Q: The target is a flagellar protein from Rhizobiaceae: MTGILNHLLGRSRRTLMAAAGAALMLAMPGAFAQDVTAPPAENAAANEVQQFCTNIADAARDQRYLLQRKELETLQASVDERIATLEKRRAEYEDWLKRRNDFLKQAELGLVDIYKTMKPDAAAGKLEMVRPEIAAAIVMKLPPRQSSLILSEMSDEKAAVLTNIISSASDPNTSKEPS

The starting antibody Fv, numbered sequentially along each chain, is: VH: QVQLVQSGAEVKKPGSSVKVSCKASGYTISFFITHWVRQAPGQGLEWIGYIVPIVVLDEYNQKFKDKATITADESTNTAYMELSSLRSEDTAVYYCARINRIDFYWGQGTLVTVSS VL: DIQMTQSPSTLSASVGDRVTITCSASSSVSYLHWYQQKPGKAPKLLIYTASNLASGVPARFSGSGSGTEFTLTISSLQPDDFATYYCHQTYGSTNTFGQGTKVEVK

Modelled complex:
């Protein structure tokens, strides 16, 4: 597809332009210059016809280059938009990974220990005020008996939300990166 | 580098209040336990309480429950401790600290002097 | 609250001495730390979680114990070790410091 990257100044091609230009070009290569051996009047008419056909072919080829250039610019704009979308997705994934890693570091470094030793009813009340994904991650790191006691002290609605998040985090199909 | 920088020394009259700031750098305060500890002149260390912003949790030593209020401003990455109804026995150096199982970073301390 | 009691309150020692400081808790604690503090300075961590040596702390410092009884040991006291030492428990939602042990020149 190099004809578009061809500068308008000098390329011939193999498209619809080629069909019209091919008919003229079949008549035009160096052999056309030898056709001028005909009588002067026929040579003058043949030269005028050849000049007219060449002018039309040049104009048609120029229009082809402009259209191909426009198509490439449109494609480039589409590619640039897709690149920007991918970069935005990458930034979102990096932010998600950072937030997850920061939280896991804190949970490993002592935050879970606070809830592990807290009375289950107090822990339930406090975890109900926490973002559900954070609360679920804490509950998943607690000893099973403490986790079950805490969940039993939560409202049915909030316990169900956490249970759904915990189930989703354990499922290989839903524990993948966010969309 | 992890660093905790506290506000400067304060001289206060009995009955007034003071608010000590603790600005964290090198980390996001939201994800960590920030403690407040005091040390009266010639005395030992006393734990006042802590805050954990991401889980909306604060806890206090019973002795200080009606004396101290611990807050955090996540947008400025700064923890605060306000002491109310100051008395002369509240004269101490006040420290903020990030204290976990393995992370132990202390502020430089803020001297609060309560005198007539 | 869990009360932490250090023994002794003051200890006179010479360079080269083996120094032992104990910390007793009124009930079982999960996490106990040891700090060194010099006048006008913030506390410096020596030992975390009973027995783990903090980064940059000389190997002559060691910690042991569990439950309610904990020990800080300095195997061979150095001039830089004359300071006050505190135990600190971080048990769930409560925290408590021991009253301190001052190690001073004999």
């Amino acid at each position: 597809m190099t004809g578009i990257l061809n500068h308008l100044l000098g390329r011939s091609r193999r498209t619809l332009m080629a069909a019209a230009g091919a008919a003229l070009m079949l008549a035009m290569p160096g052999a056309f210059a030898q056709d001028v051996t005909a009588p002067p009047a026929e040579n003058a008419a043949a030269n005028e016809v050849q000049q007219f056909c060449t002018n039309i072919a040049d104009a048609a080829r120029d229009q082809r280059y402009l259209l191909q250039r426009k198509e490439l610019e449109t494609l480039q704009a589409s590619v640039d938009e897709r690149i920007a979308t991918l970069e935005k997705r990458r930034a979102e994934y990096e932010d998600w990974l950072k937030r997850r890693n920061d939280f896991l570091k804190q949970a490993e470094l002592g935050l879970v220990d606070i809830y592990k030793t807290m009375k289950p009813d107090a822990a339930a009340g406090k975890l109900e005020m926490v973002r559900p994904e954070i609360a679920a991650a804490i509950v998943m790191k607690l000893p099973p008996r403490q986790s079950s006691l805490i969940l039993s002290e939560m409202s049915d609605e909030k316990a169900a939300v956490l249970t759904n998040i915990i189930s989703s985090a354990s499922d290989p199909n839903t524990s993948k990166e966010p969309s | 580098q992890v660093q905790l920088v506290q506000s400067g020394a304060e001289v206060k009259k009995p009955g007034s209040s003071v608010k000590v700031s603790c600005k964290a750098s090198g980390y996001t305060i939201s994800f960590f336990i920030t403690h407040w500890v005091r040390q009266a002149p010639g005395q030992g260390l006393e734990w006042i309480g802590y805050i954990v912003p991401i889980v909306v949790l604060d806890e206090y030593n019973q002795k200080f429950k009606d004396k101290a209020t611990i807050t955090a401003d996540e947008s400025t990455n700064t923890a605060y401790m306000e002491l109310s109804s100051l008395r002369s026995e509240d004269t101490a150096v006040y420290y903020c600290a990030r204290i976990n199982r393995i992370d132990f970073y202390w502020g430089q301390g803020t001297l609060v002097t309560v005198s007539s | 609250d869990i009360q932490m009691t250090q023994s002794p309150s003051t200890l006179s020692a010479s360079v080269g001495d083996r120094v032992t400081i104990t910390c007793s808790a009124s009930s079982s604690v999960s996490y106990l730390h040891w700090y060194q503090q010099k006048p006008g300075k913030a506390p410096k961590l020596l030992i975390y979680t009973a027995s783990n040596l903090a980064s940059g702390v000389p190997a002559r410092f060691s910690g042991s114990g569990s439950g309610t009884e904990f020990t800080l040991t300095i195997s061979s006291l150095q001039p830089d070790d004359f300071a006050t030492y505190y135990c600190h428990q971080t048990y769930g939602s409560t925290n408590t410091f021991g009253q301190g042990t001052k190690v001073e020149v004999k």

A: Every structure and outcome here is a computed prediction, with no binding measured.

Q: In the antibody's CDR-H1, H:Phe31 rests against target Asp102. Would H:F31Y be considered affinity-maturing?

A: No, predicted affinity stays flat, so the start remains the working design. The tyrosine meets target Phe103 and Gln106 instead, apparently an even trade.

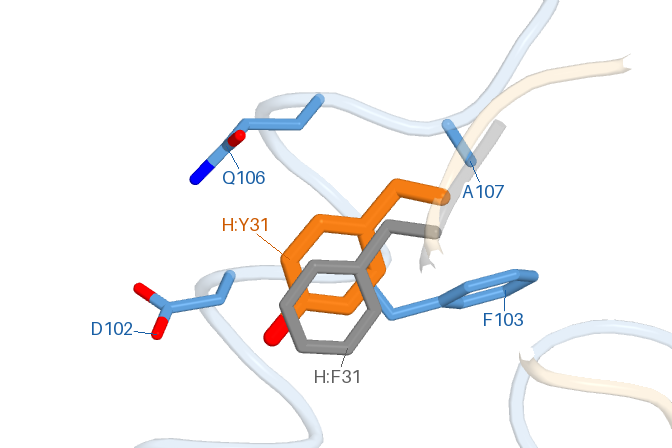
H:F31Y, with the old side chain gray, the new one orange, and target Asp102, Phe103 and Gln106 blue. Only one of the repeated predictions is pictured each time, with dashes for its possible hydrogen bonds; the description keeps to bonds found in a majority of the models.

Q: H:Phe31 touches target Asp102, H:Val55 target Leu111 and Val130, and L:Tyr91 target Thr117. Would a mutant with H:F31L, H:V55P and L:Y91M be a stronger or weaker candidate?

A: Far weaker, the prediction suggests. No reliable binding arrangement emerges, so contacts cannot explain the loss.

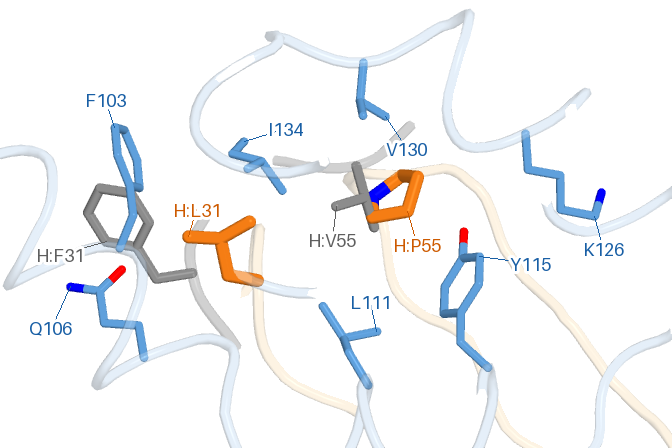
H:V55P and H:F31L, with target Phe103, Leu111 and Val130.

Q: H:Ile54 grazes target Val130 and Ile134, H:Leu57 lies against target Ile114 and Lys126, and L:Ser93 brushes target Thr117. Can H:I54L with H:L57E and L:S93H out-bind the working design?

A: No, it is predicted to fall far short, and its placement is uncertain. A charge beside hydrophobic target Ile114 may be costly, but that edit is not isolated.

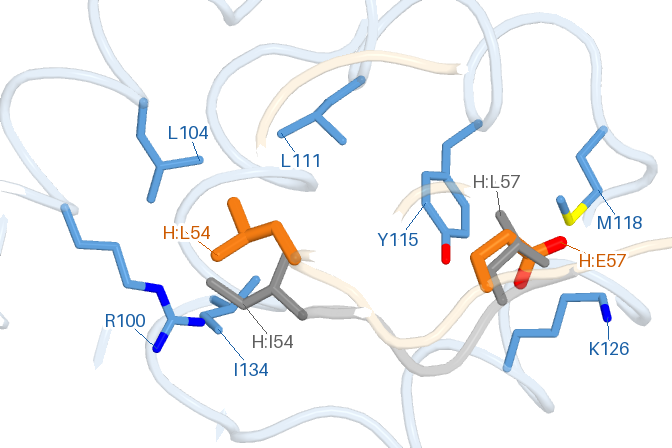
H:L57E and H:I54L, with target Leu111, Lys126 and Ile134.

Q: H:Phe32 leans on target Gln106. Does the H:F32Y mutant hold on more tightly?

A: Seemingly yes, as modelled, and it becomes the working design. The ring still meets Gln106. Its added hydroxyl may suit these polar surroundings, though the unchanged contact leaves the gain unexplained.

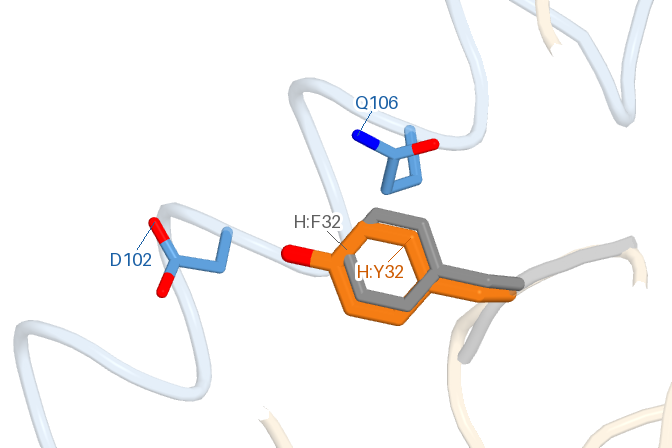
H:F32Y, with target Asp102 and Gln106.

Q: H:Ile33 now contacts target Gly110, Leu111 and Ile114, while L:Tyr91 and, faintly, L:Ser93 touch target Thr117. Would H:I33F with L:Y91F and L:S93P mature affinity?

A: No, it erodes predicted affinity. H:Phe33 keeps the same partners, L:Phe91 shifts to target Gly110, Asp113 and Ile114, and L:Pro93 stays peripheral. H:Tyr50 loses target Ile114, perhaps crowded out by the two rings.

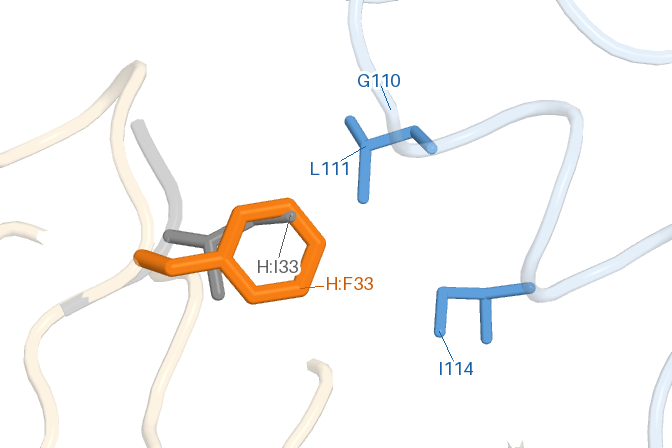
H:I33F, with target Gly110, Leu111 and Ile114.

Q: H:Tyr32 meets target Gln106, H:Ile54 target Phe103 and Ile134, and H:Ile102 target Leu109. Would H:Y32F, H:I54G and H:I102R make a stronger or weaker candidate?

A: Far weaker, as computed, with no dependable placement. Undoing the helpful tyrosine, deleting a hydrophobic side chain and putting charge beside a leucine could each contribute.

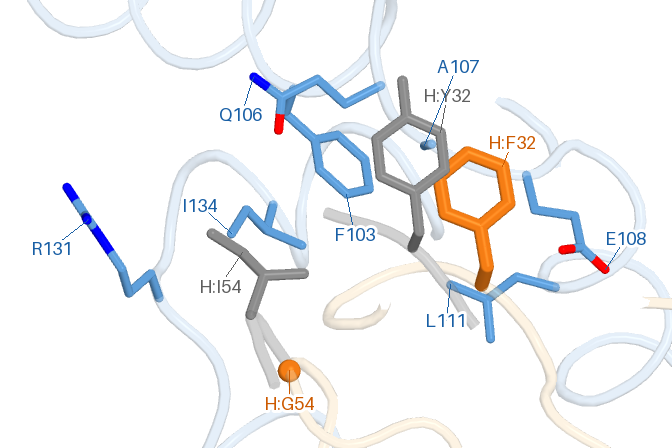
H:Y32F and H:I54G, with target Phe103, Gln106 and Ile134.

Q: In CDR-H3, H:Asn100 and H:Ile102 touch target Leu109, and the asparagine hydrogen-bonds to target Gln106, which H:Tyr32 also contacts. Can H:Y32F with H:N100S and H:I102F out-bind the working design?

A: No, its modelled binding falls far short. Both phenylalanines keep their predecessors' partners, but H:Ser100 only skims target Leu109 and Gly110. Losing the hydrogen bond plausibly compounds the reversal at H:32, despite new contacts elsewhere.

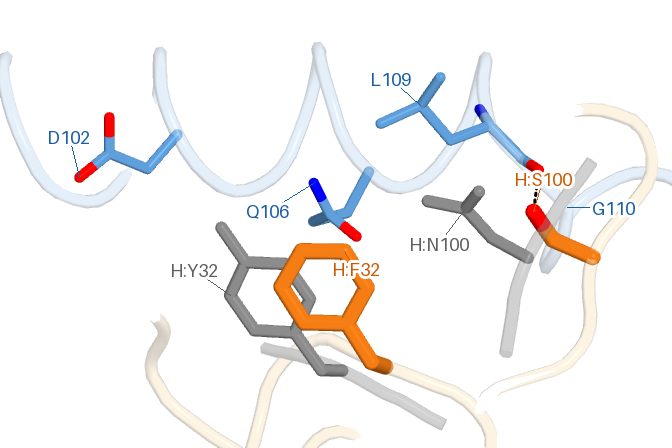
H:N100S and H:Y32F, with target Gln106, Leu109 and Gly110.

Q: In CDR-H2, H:Leu57 sits against target Ile114 and Lys126. Does H:L57F tighten the hold?

A: Seemingly not; the predicted grip loosens. The ring keeps both partners and adds target Met118, but L:Tyr31 loses its hydrogen bond to target Asp113. The extra bulk may shift the overall fit.

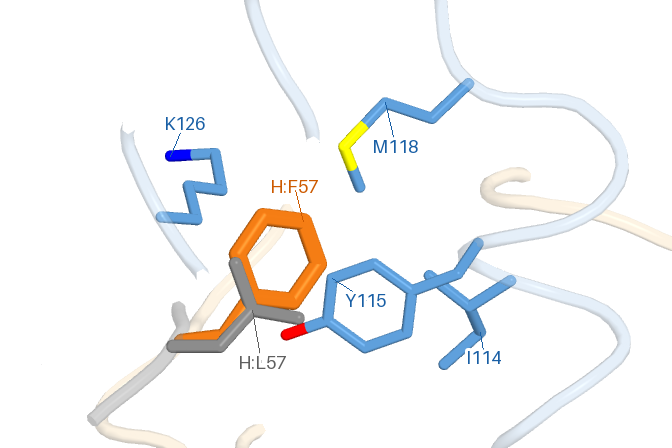
H:L57F, with target Ile114, Met118 and Lys126.

Q: H:Phe31 now lies against target Arg99 and Phe103, H:Tyr50 touches target Ile114, and H:Ile99 has no consistent target partner. Would H:F31Y with H:Y50L and H:I99M count as affinity-maturing?

A: Yes, it matures predicted affinity, and all three edits join the working design. H:Tyr31 hydrogen-bonds to target Arg99 and contacts target Asp102 and Phe103. H:Leu50 keeps target Ile114, which gains L:Ser93 but loses H:Ile33. H:Met99 still lacks a steady partner, and L:Tyr31 loses its hydrogen bond. The new bond may help, but H:F31Y alone is neutral in the starting design, so no single edit earns the credit.

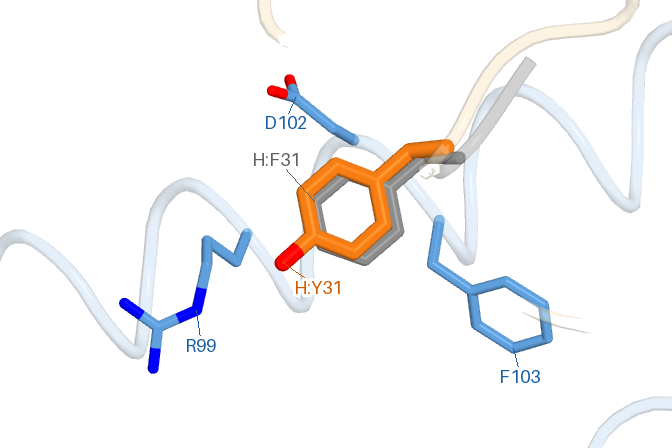
H:F31Y, with target Arg99, Asp102 and Phe103.

Q: H:Tyr32 touches target Gln106, H:Glu59 forms a salt bridge with target Lys126, and L:Ser93 meets target Ile114. Would H:Y32S, H:E59D and L:S93H give a stronger or weaker candidate?

A: Weaker, it seems from the prediction. H:Ser32 hydrogen-bonds to target Glu108, but H:Asp59 loses the bridge, probably being too short. L:His93 merely brushes target Thr117 and Met118, and CDR-H3 loses hydrogen bonds too.

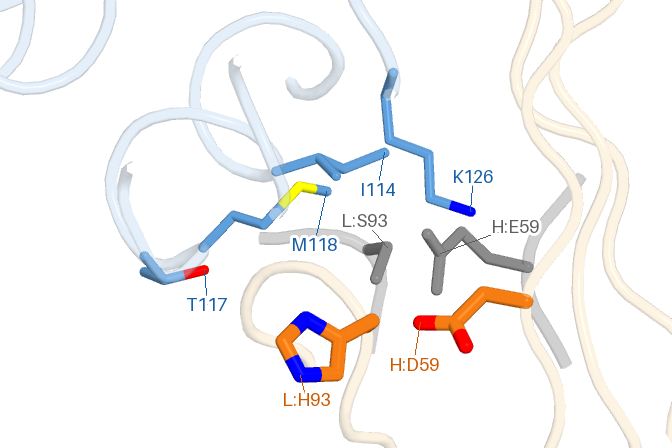
L:S93H and H:E59D, with target Ile114, Thr117, Met118 and Lys126.

Q: H:Arg101 hydrogen-bonds to the target backbone at Glu108 and Leu109, rests on that leucine, and pairs with target Asp113. Can H:R101S out-bind the working design?

A: No, it is expected to fall short. Serine only grazes target Leu109, presumably lacking the reach and charge to replace arginine. A new hydrogen bond from H:Tyr32 to target Asp102 does not compensate.

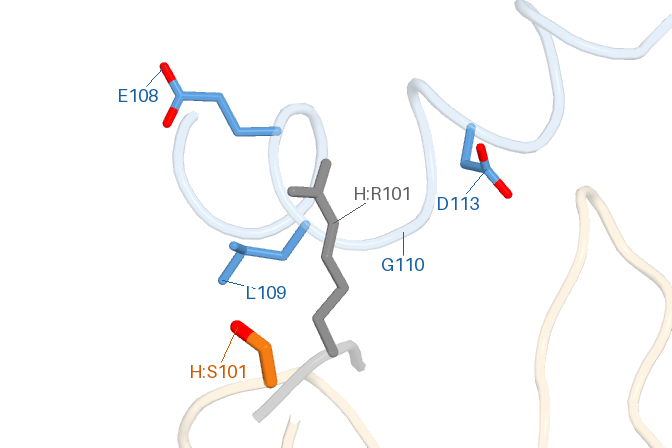
H:R101S, with target Glu108, Leu109 and Asp113.

Q: H:Tyr32, H:Ile33 and H:Ile102 touch target Gln106, Gly110 and Leu109, respectively. Does a mutant with H:Y32K, H:I33L and H:I102F hold on more tightly?

A: Seemingly not; its computed grip loosens greatly. H:Lys32 and H:Leu33 hydrogen-bond to target Gln106 and Glu108, respectively, and H:Phe102 keeps target Leu109. However, H:Asn100 trades its usual partners for target Glu108, suggesting an unfavorable rearrangement.

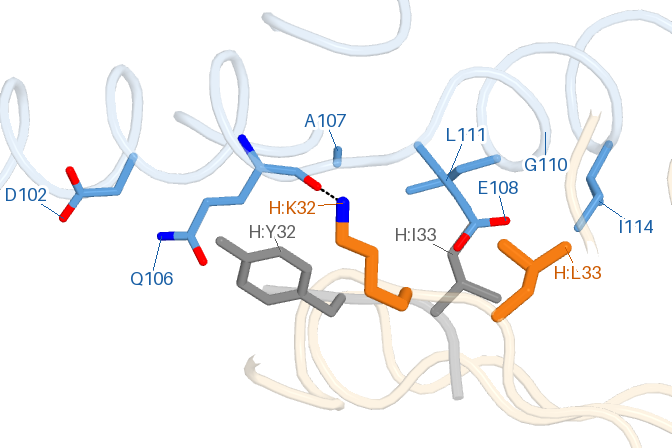
H:I33L and H:Y32K, with target Gln106, Glu108 and Gly110.

Q: H:Tyr31 hydrogen-bonds to target Arg99 and lies against target Asp102 and Phe103. Would H:Y31D mature affinity?

A: No, modelled affinity erodes. Aspartate just skims target Gln106, and the H:Glu59 salt bridge disappears. A short acid probably cannot replace the ring's packing, and target Asp102 may repel it.

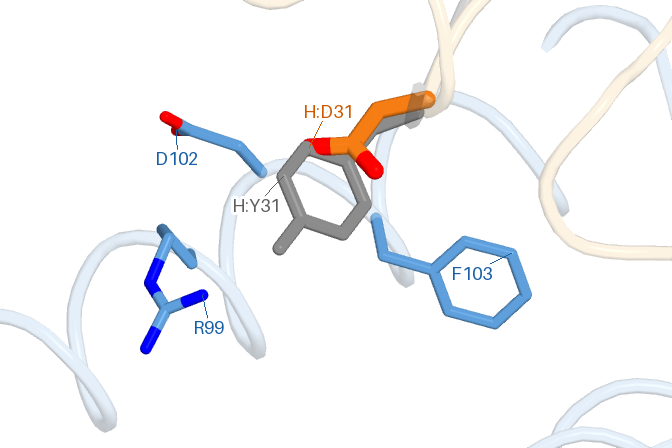
H:Y31D, with target Arg99, Asp102 and Phe103.

Q: In CDR-L1, L:Tyr31 rests on target Asp113. Would L:Y31F be a stronger or weaker candidate?

A: Neither; its predicted binding seems equivalent, so the working design stays. The ring keeps that contact, suggesting the hydroxyl is dispensable here, although H:Arg101 loses its bond to the backbone of target Glu108.

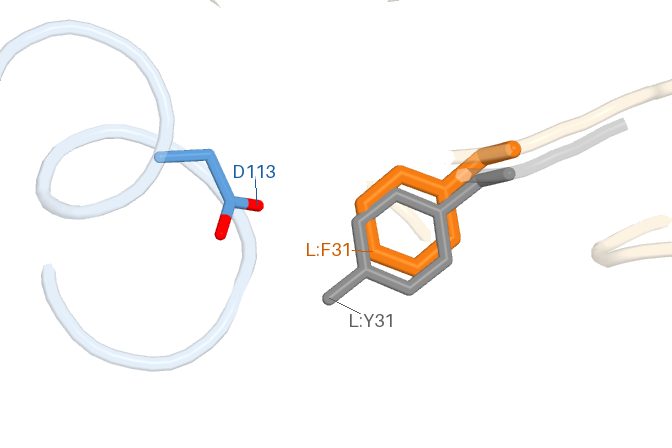
L:Y31F, with target Asp113.

Q: Which design is best overall?

A: The one carrying H:F31Y, H:F32Y, H:Y50L and H:I99M, predicted to bind far better than the start, with moderate confidence in its interface: VH: QVQLVQSGAEVKKPGSSVKVSCKASGYTISYYITHWVRQAPGQGLEWIGLIVPIVVLDEYNQKFKDKATITADESTNTAYMELSSLRSEDTAVYYCARMNRIDFYWGQGTLVTVSS VL: DIQMTQSPSTLSASVGDRVTITCSASSSVSYLHWYQQKPGKAPKLLIYTASNLASGVPARFSGSGSGTEFTLTISSLQPDDFATYYCHQTYGSTNTFGQGTKVEVK

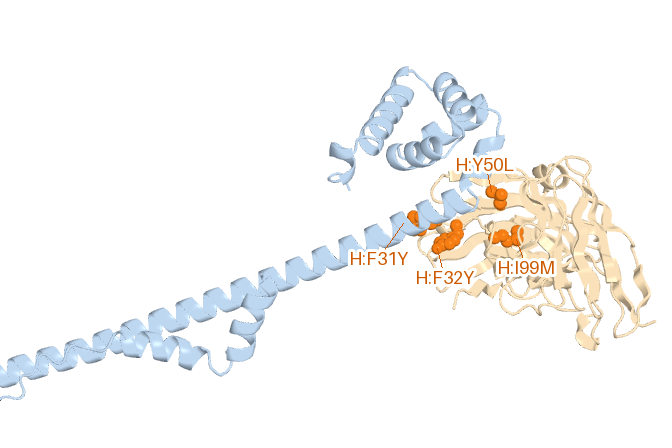
The final complex, with the target pale blue, the binder pale orange and the changed side chains as orange spheres.

Q: What does this target want from a binder?

A: The predictions favor an aromatic ring at H:31 against target Arg99 and Phe103, tyrosine at H:32 beside target Gln106, and arginine at H:101 reaching target Asp113 and the nearby backbone. Leucine suits H:57 better than phenylalanine, while L:31 accepts tyrosine or phenylalanine.

Less certainly, since the evidence comes from combined edits, they favor H:Asn100 for target Gln106, H:Glu59 for target Lys126, and aliphatic side chains at H:54, H:55 and H:102 against hydrophobic target residues. They discourage shortening the polar anchors, putting charge into hydrophobic contacts, and adding bulk around target Ile114.